Designing an antibody against ribosomal protein uS8

How do you grip a surface where acids and bases sit side by side? That is the problem posed by this site on uS8, a protein of the bacterial small ribosomal subunit. A charge placed to attract one residue may repel its neighbor, while the greasy patches between them call for different chemistry altogether.

Target sequence: MSHSDPIADLFTRLRNAAAVGHASLSVPHSKQKEILAKTLVREDVLVEAKVEGKGVEKVLLLKLPAKGTAYLHYKRISKPGQRIYIQVDRIKRIQNGLGLALISTSKGIMTDQEARKAKMGGELLVEIW

Starting antibody Fv: VH: EVQLVESGGGLVQPGGSLRLSCAASGFEIYVGRIHWVRQAPGKGLEWVGLIRAPRDRIIYDPKFQDRATISADNSKNTAYLQMNSLRAEDTAVYYCARWEGFSLDYWGQGTLVTVSS VL: DIQMTQSPSSLSASVGDRVTITCRASRDVDHEVNWYQQKPGKAPKVLIYYSDILEEGVPSRFSGSGSGTDYTLTISSLQPEDFATYYCLQGEPRPWTFGQGTKVEIK

Computed backbone of the complex, before any changes:
Amino acid sequence: MSHSDPIADLFTRLRNAAAVGHASLSVPHSKQKEILAKTLVREDVLVEAKVEGKGVEKVLLLKLPAKGTAYLHYKRISKPGQRIYIQVDRIKRIQNGLGLALISTSKGIMTDQEARKAKMGGELLVEIW
Amino acid sequence: EVQLVESGGGLVQPGGSLRLSCAASGFEIYVGRIHWVRQAPGKGLEWVGLIRAPRDRIIYDPKFQDRATISADNSKNTAYLQMNSLRAEDTAVYYCARWEGFSLDYWGQGTLVTVSS
Amino acid sequence: DIQMTQSPSSLSASVGDRVTITCRASRDVDHEVNWYQQKPGKAPKVLIYYSDILEEGVPSRFSGSGSGTDYTLTISSLQPEDFATYYCLQGEPRPWTFGQGTKVEIK
Repeated sequence: MSHSDPIADLFTRLRNAAAVGHASLSVPHSKQKEILAKTLVREDVLVEAKVEGKGVEKVLLLKLPAKGTAYLHYKRISKPGQRIYIQVDRIKRIQNGLGLALISTSKGIMTDQEARKAKMGGELLVEIW
Repeated sequence: EVQLVESGGGLVQPGGSLRLSCAASGFEIYVGRIHWVRQAPGKGLEWVGLIRAPRDRIIYDPKFQDRATISADNSKNTAYLQMNSLRAEDTAVYYCARWEGFSLDYWGQGTLVTVSS
Repeated sequence: DIQMTQSPSSLSASVGDRVTITCRASRDVDHEVNWYQQKPGKAPKVLIYYSDILEEGVPSRFSGSGSGTDYTLTISSLQPEDFATYYCLQGEPRPWTFGQGTKVEIK
């Protein structure tokens, strides 16, 4: 698997773990992955995210909810080499509010609901449902 | 126009139980997040817990977890707070409020619970 | 649990005064701070969210600032309708916690 898009790799691993019903997974740590994972915990997509290990052996340990309640779909939108930006007036609800999107704004990573409330557009990273 | 209306408050003896209702209009609670906040007379605001209806996520302040139950009935667009083993210290106005994005943007007017013998 | 400590607990001010209220979190809350206004017998009303974003319909004399553990609500020119109690709320980690409140009174 190419690591030219480590964020797409994170979401692919999350989707696969959720589809199989795994309770947890571990990925190599990065600050960007940590910020995304904490946002997903805040939004109840994940149960827990914590950093373990030191230096180059740091991992991001992610705990998933039970299979019947887990999100099963992760659609990577913006990619390195083809960035997708969305203006606030075009940010729509995902699955009529049952899903979410993550958007990188000038104030940090926000969900679609947060970005609309703050009236901020940004880079549309992923849609989850 | 978003509106929240609490009901079910009243006088309860110590050790008793009470179920509060939060009827919502102007939005659907099944895709929303409802918080319960209380305020003892002359005191500050105290967070009790929340329900996030998608995926049935319910979170409490730990000091209430063993005697509070938060739930929702999507067909009635209503959230509930059940409190058991009530004490005098539980005397407060109980609010429900909607969490939208970053804040509690709409609040009900509150319902008074009085716990005394 | 994160503690939110407001300062001052009360203050007296005149119409037209600049009023500053601070909240200090017991650890970094990363701009996840809201400010609420409450008048006697009424529910709280949000003024500022995400530390410095003004809620729609709230007068521009209200502003928020801060980062890390220290956050400030400022009223640039106090008006008669601004005499109320103000609360901060942190929403970063669970449980969500309010500051103890700051009562702003007429002098």

All structures and outcomes here come from computation, and no affinity has been measured. Numbering runs sequentially along each chain, without an antibody numbering scheme. Antibody residues carry the label VH or VL, and unlabeled residues belong to the target. Each variant is built on and compared with the reference, the best design so far.

1. As far as binding the target goes, VL I53Y is predicted to be detrimental. In CDR-L2, VL Ile53 rests against the target's Lys107. Tyrosine keeps that contact and adds a hydrogen bond, but nearby VL Tyr50 loses its bond to the Lys107 backbone. The larger ring may disturb a well-fitted loop, a cost that new contacts with Arg42 and Asp44 apparently fail to repay. The starting design remains the reference.

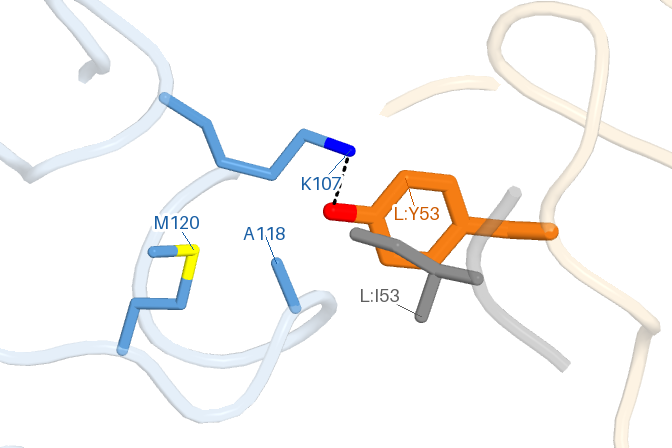
VL I53Y beside target Lys107, Ala118 and Met120, with the old side chain in gray, the new one in orange and target residues in blue. Each close-up shows one of several predicted models, with close polar atoms joined by dashes; the text counts only contacts that most of the models share.

2. The computed effect of VH R55F + VL I53Y on binding is unfavorable. Phenylalanine at VH 55, in CDR-H2, lies against Thr69 and Tyr71 as arginine does, but has no charge or side-chain hydrogen bond donors. The surrounding arginines rearrange, with VH Arg52 giving up its packing on Glu43 and Asp44 and bonding to Tyr71. VL Tyr50 again loses its backbone bond. Since VL I53Y is unfavorable alone, we cannot pin this result on the phenylalanine, and neither mutation is kept.

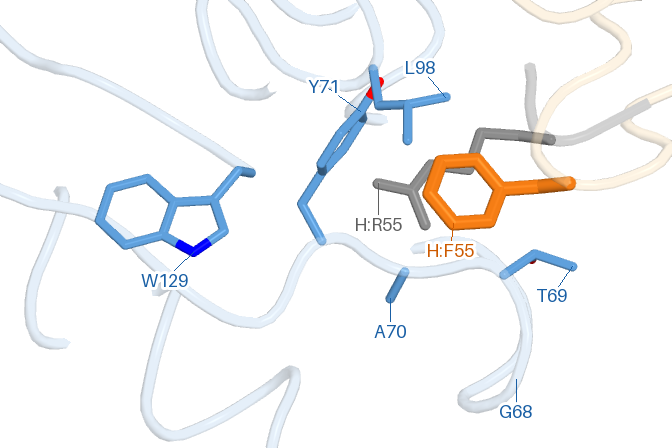
VH R55F near target Thr69, Tyr71 and Leu98.

3. With VH R55M + VH F102N, the complex is expected to form far less readily. Methionine preserves the packing on Thr69 and Tyr71. In CDR-H3, however, VH Phe102 covers both Met110 and Glu114, and asparagine reaches only Glu114. A small polar amide is a poor partner for methionine's greasy side chain, so this is a plausible source of the damage, though the two mutations are not separated. The reference stands.

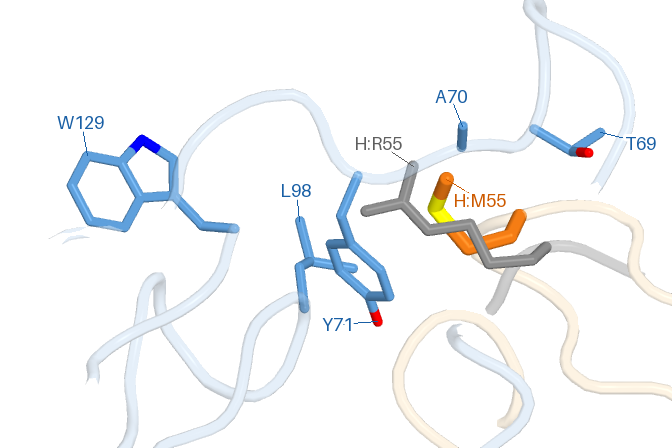
VH R55M near target Thr69, Tyr71 and Leu98.

4. The VH G101A + VL E32F substitutions enhance predicted affinity. VH Gly101 offers only a backbone hydrogen bond to Gln113, whereas alanine nestles against Gln113, Glu114 and Lys117 on the same helix. In CDR-L1, phenylalanine trades a salt bridge with Arg42 for packing against it. Exposed salt bridges compete with water, so covering these long side chains may be worth more. The pair shares the credit and becomes the new reference.

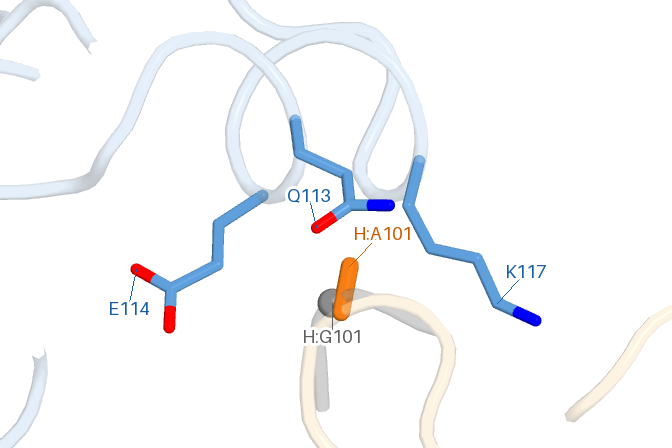
VH G101A beside target Gln113, Glu114 and Lys117.

5. For binding to the target, VH F102Y + VH S103W is predicted to be strongly detrimental. Tryptophan leans on Lys117, which serine only grazes. Meanwhile, tyrosine at VH 102 keeps Glu114 but loses Met110, and VH Ala101 comes away from Lys117. The added bulk and hydroxyl may push CDR-H3 out of its close fit, and both mutations are dropped.

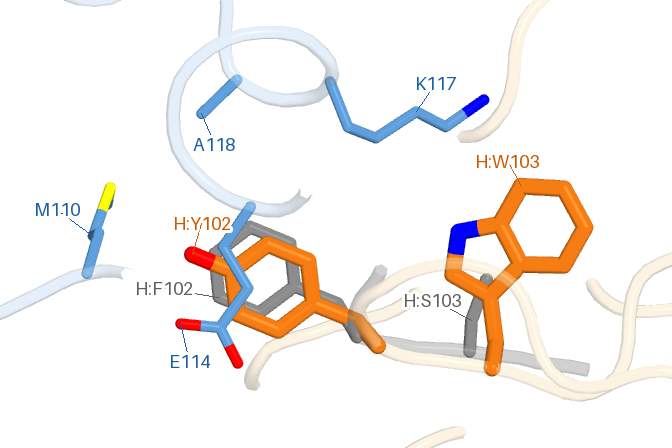
VH F102Y + VH S103W near target Met110, Glu114, Lys117 and Ala118.

6. The effect of VL R94K on modelled binding is neutral. At this CDR-L3 position, lysine does both of arginine's jobs, forming a salt bridge with Asp44 and a hydrogen bond to the Arg42 backbone. Elsewhere, VH Arg52 gains a bond to Tyr71. Either positive side chain seems to serve, and the reference is unchanged.

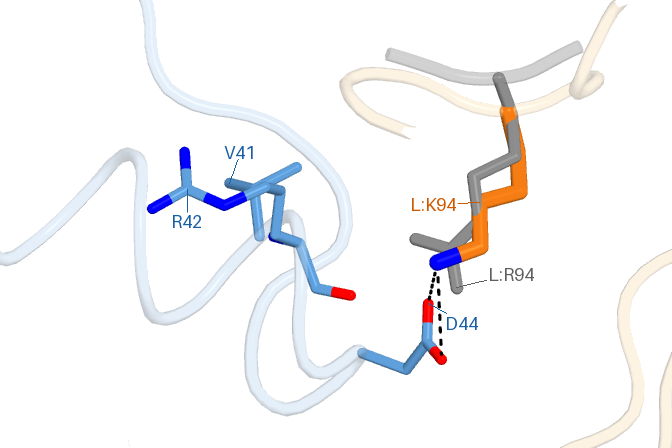
VL R94K beside target Val41, Arg42 and Asp44.

7. After VH F102L + VL F32L + VL E56S, the complex is predicted to form about as readily. Leucine at VH 102 touches Glu114 but not Met110, and leucine at VL 32 still packs against Arg42. Serine at VL 56 gives up only a glancing contact with Lys119. Losing Met110 is therefore not always costly, and nonpolar character may matter more than an aromatic ring at VH 102 and VL 32. None of the three is adopted.

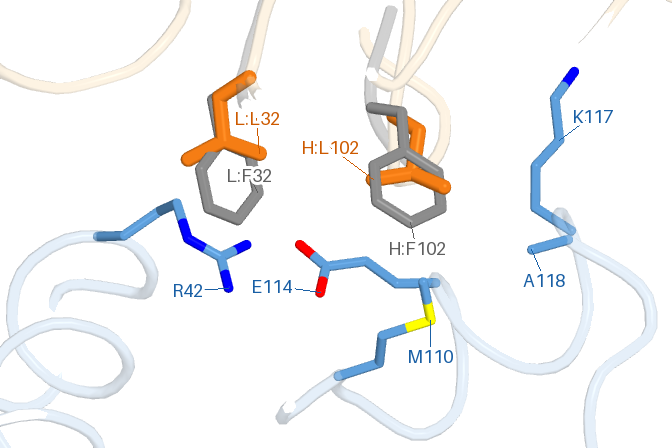
VH F102L + VL F32L near target Arg42, Met110 and Glu114.

8. The VH R52K + VH R55N + VL D52F substitutions reduce expected affinity. VH Arg52 forms salt bridges with both Glu43 and Asp44, while lysine manages only a bond to the Glu43 backbone. Asparagine at VH 55 bonds to the Asp44 backbone and stays on Tyr71, but leaves Thr69. Phenylalanine at VL 52 forfeits the salt bridge with Lys107, and the contacts of VL Tyr49 and VL Tyr50 with the target thin out too. Losing charge pairs on both sides of the site probably explains the decline. The reference holds.

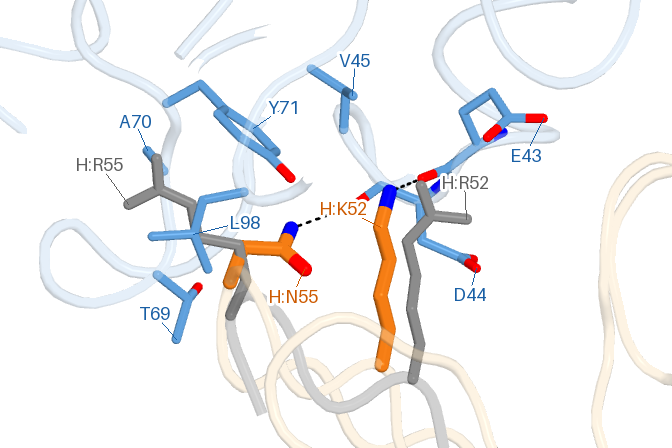
VH R52K + VH R55N near target Glu43, Asp44, Thr69 and Tyr71.

9. Where target binding is concerned, VH R33T + VH R55E + VL F32Y is computed to be detrimental. Threonine in CDR-H1 cannot replace arginine's salt bridge with Glu43. Glutamate at VH 55 bonds to Tyr71 but abandons the packing there and on Thr69, while tyrosine at VL 32 adds a hydrogen bond to Arg42. Removing two positive charges and adding a negative one near the target's acidic pair likely outweighs those new bonds. The variant is set aside.

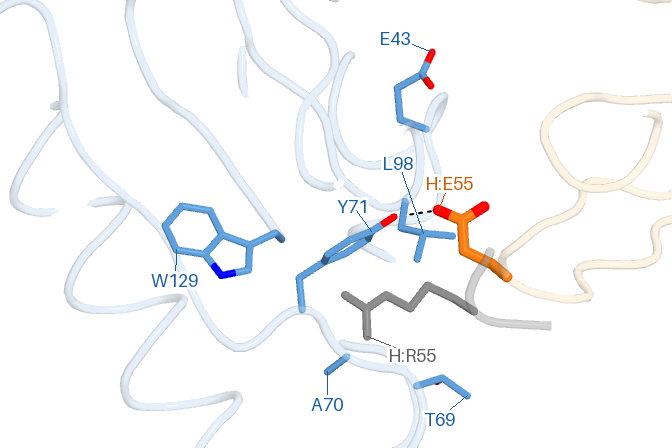
VH R55E near target Glu43, Thr69 and Tyr71.

10. The predicted effect of VL E92Y on binding is neutral. This CDR-L3 glutamate pairs with Arg42, and tyrosine instead packs against Lys38, one helical turn away. VH Phe102 also picks up Lys117. The new packing seems to roughly balance the lost salt bridge, so the reference stays.

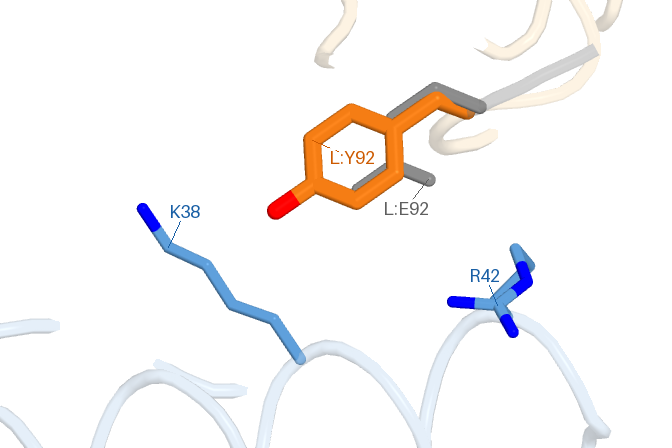
VL E92Y beside target Lys38 and Arg42.

11. Upon VL D30E + VL E92Y + VL R94K, the complex is expected to form more readily. Neither acid at VL 30 makes a steady contact. Tyrosine at VL 92 gives up the Arg42 salt bridge and only brushes Lys38 and Arg42, while VL Lys94 preserves arginine's interactions. Across the interface, VH Arg52 exchanges its Glu43 salt bridge for packing and bonding with Tyr71, and VH Arg55 reaches the Gly68 backbone. Two of these mutations are neutral alone, and the local contacts do not explain the gain. All three enter the new reference.

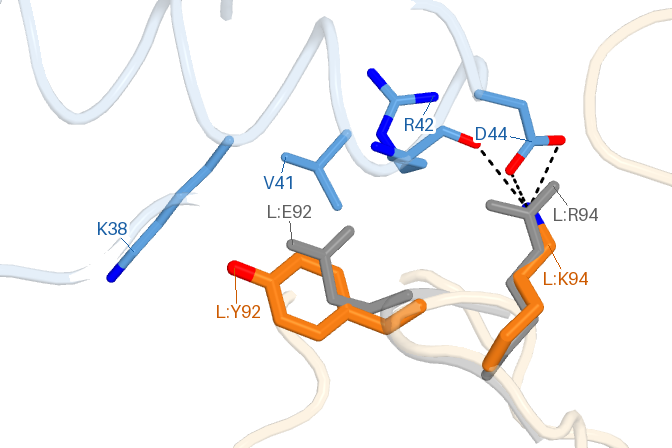
VL E92Y + VL R94K near target Lys38, Arg42 and Asp44.

12. The VH F102W substitution is neutral with respect to predicted affinity. Tryptophan retains Met110 and Glu114, extends to Lys117 and Ala118, and hydrogen bonds to Glu114. Yet VL Tyr50 and VL Asp52 both lose their hold on Lys107. The larger ring appears to buy contact on the helix at the expense of CDR-L2, and phenylalanine is retained.

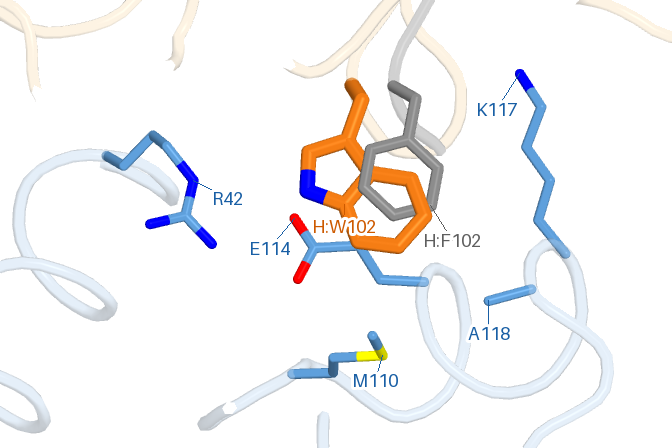
VH F102W beside target Met110, Glu114, Lys117 and Ala118.

13. As far as modelled binding goes, VH R33S + VH P54A is neutral. Serine loses the salt bridge with Glu43, and alanine keeps only a trace of proline's contact with Leu98. VH Arg52, however, leaves Tyr71 and pairs with Glu43 again. This compensation suggests that Glu43 needs a positive partner but can take it from more than one position. The reference is unchanged.

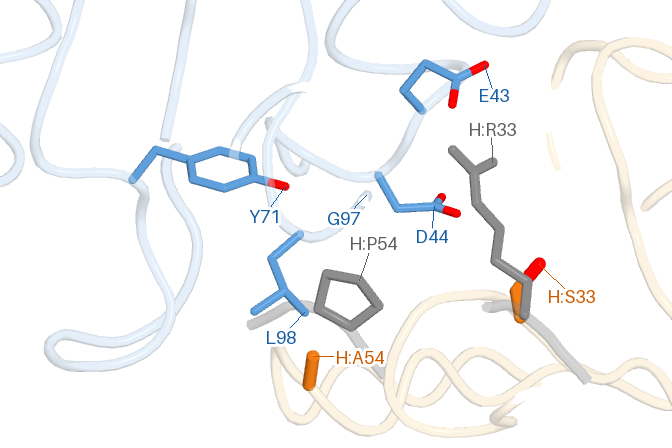
VH R33S + VH P54A near target Glu43, Asp44 and Leu98.

14. The computed effect of VH W99R on binding is favorable. This CDR-H3 tryptophan has no steady contact with the target, whereas arginine forms a salt bridge with Glu43. VH Glu100 also gains a salt bridge with Lys117, and VH Phe102 packs against that lysine. The new arginine sits close to the like-charged Arg42, but the attractions evidently outweigh the repulsion. This mutation earns its place alone and joins the reference.

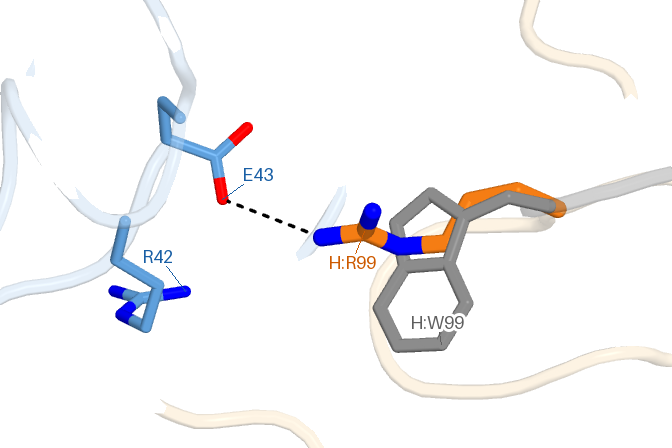
VH W99R beside target Arg42 and Glu43.

The best design overall carries VH W99R + G101A and VL D30E + E32F + E92Y + R94K. It is predicted to bind far better than the starting antibody, and its interface is modelled with confidence.

Final antibody Fv: VH: EVQLVESGGGLVQPGGSLRLSCAASGFEIYVGRIHWVRQAPGKGLEWVGLIRAPRDRIIYDPKFQDRATISADNSKNTAYLQMNSLRAEDTAVYYCARREAFSLDYWGQGTLVTVSS VL: DIQMTQSPSSLSASVGDRVTITCRASRDVEHFVNWYQQKPGKAPKVLIYYSDILEEGVPSRFSGSGSGTDYTLTISSLQPEDFATYYCLQGYPKPWTFGQGTKVEIK

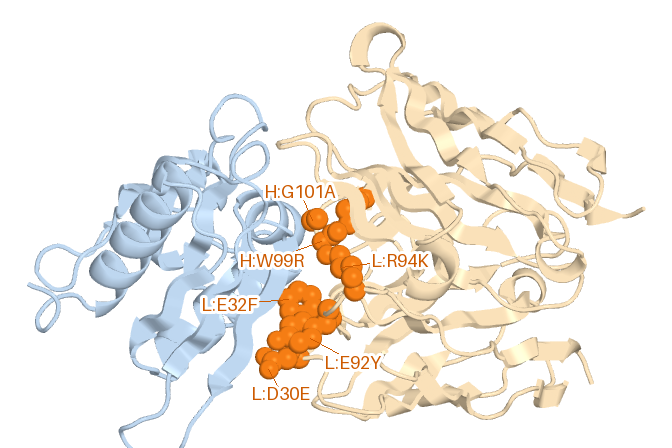
The final complex, with the target in pale blue, the antibody in pale orange and the side chains that differ from the start as orange spheres.

So what does uS8 want from a binder? The predictions favor positive side chains around Glu43 and Asp44, supplied here by VH Arg33, VH Arg99 and either lysine or arginine at VL 94. VH Arg52 and VH Arg55 combine packing on Tyr71 with hydrogen bonds to the target's backbone. Acids suit the target's lysines, with VL Asp52 meeting Lys107, and VH Glu100 and VL Glu55 meeting Lys117. Arg42, by contrast, accepts nonpolar cover from VL 32 and an aromatic neighbor at VL 92.

Between the charges, the models favor a snug fit: alanine at VH 101, a hydrophobic residue such as phenylalanine at VH 102, and VH Tyr30, VH Val31 and VH Pro54 around Leu98. They argue against tyrosine at VL 53, which appears to cost VL Tyr50 its bond to Lys107. Asparagine or tyrosine at VH 102, tryptophan at VH 103 and replacements for VH Arg55 also look risky, although each appears only alongside other mutations. Above all, the predictions favor keeping a positive partner for the acidic pair and avoiding bulk that displaces an existing contact.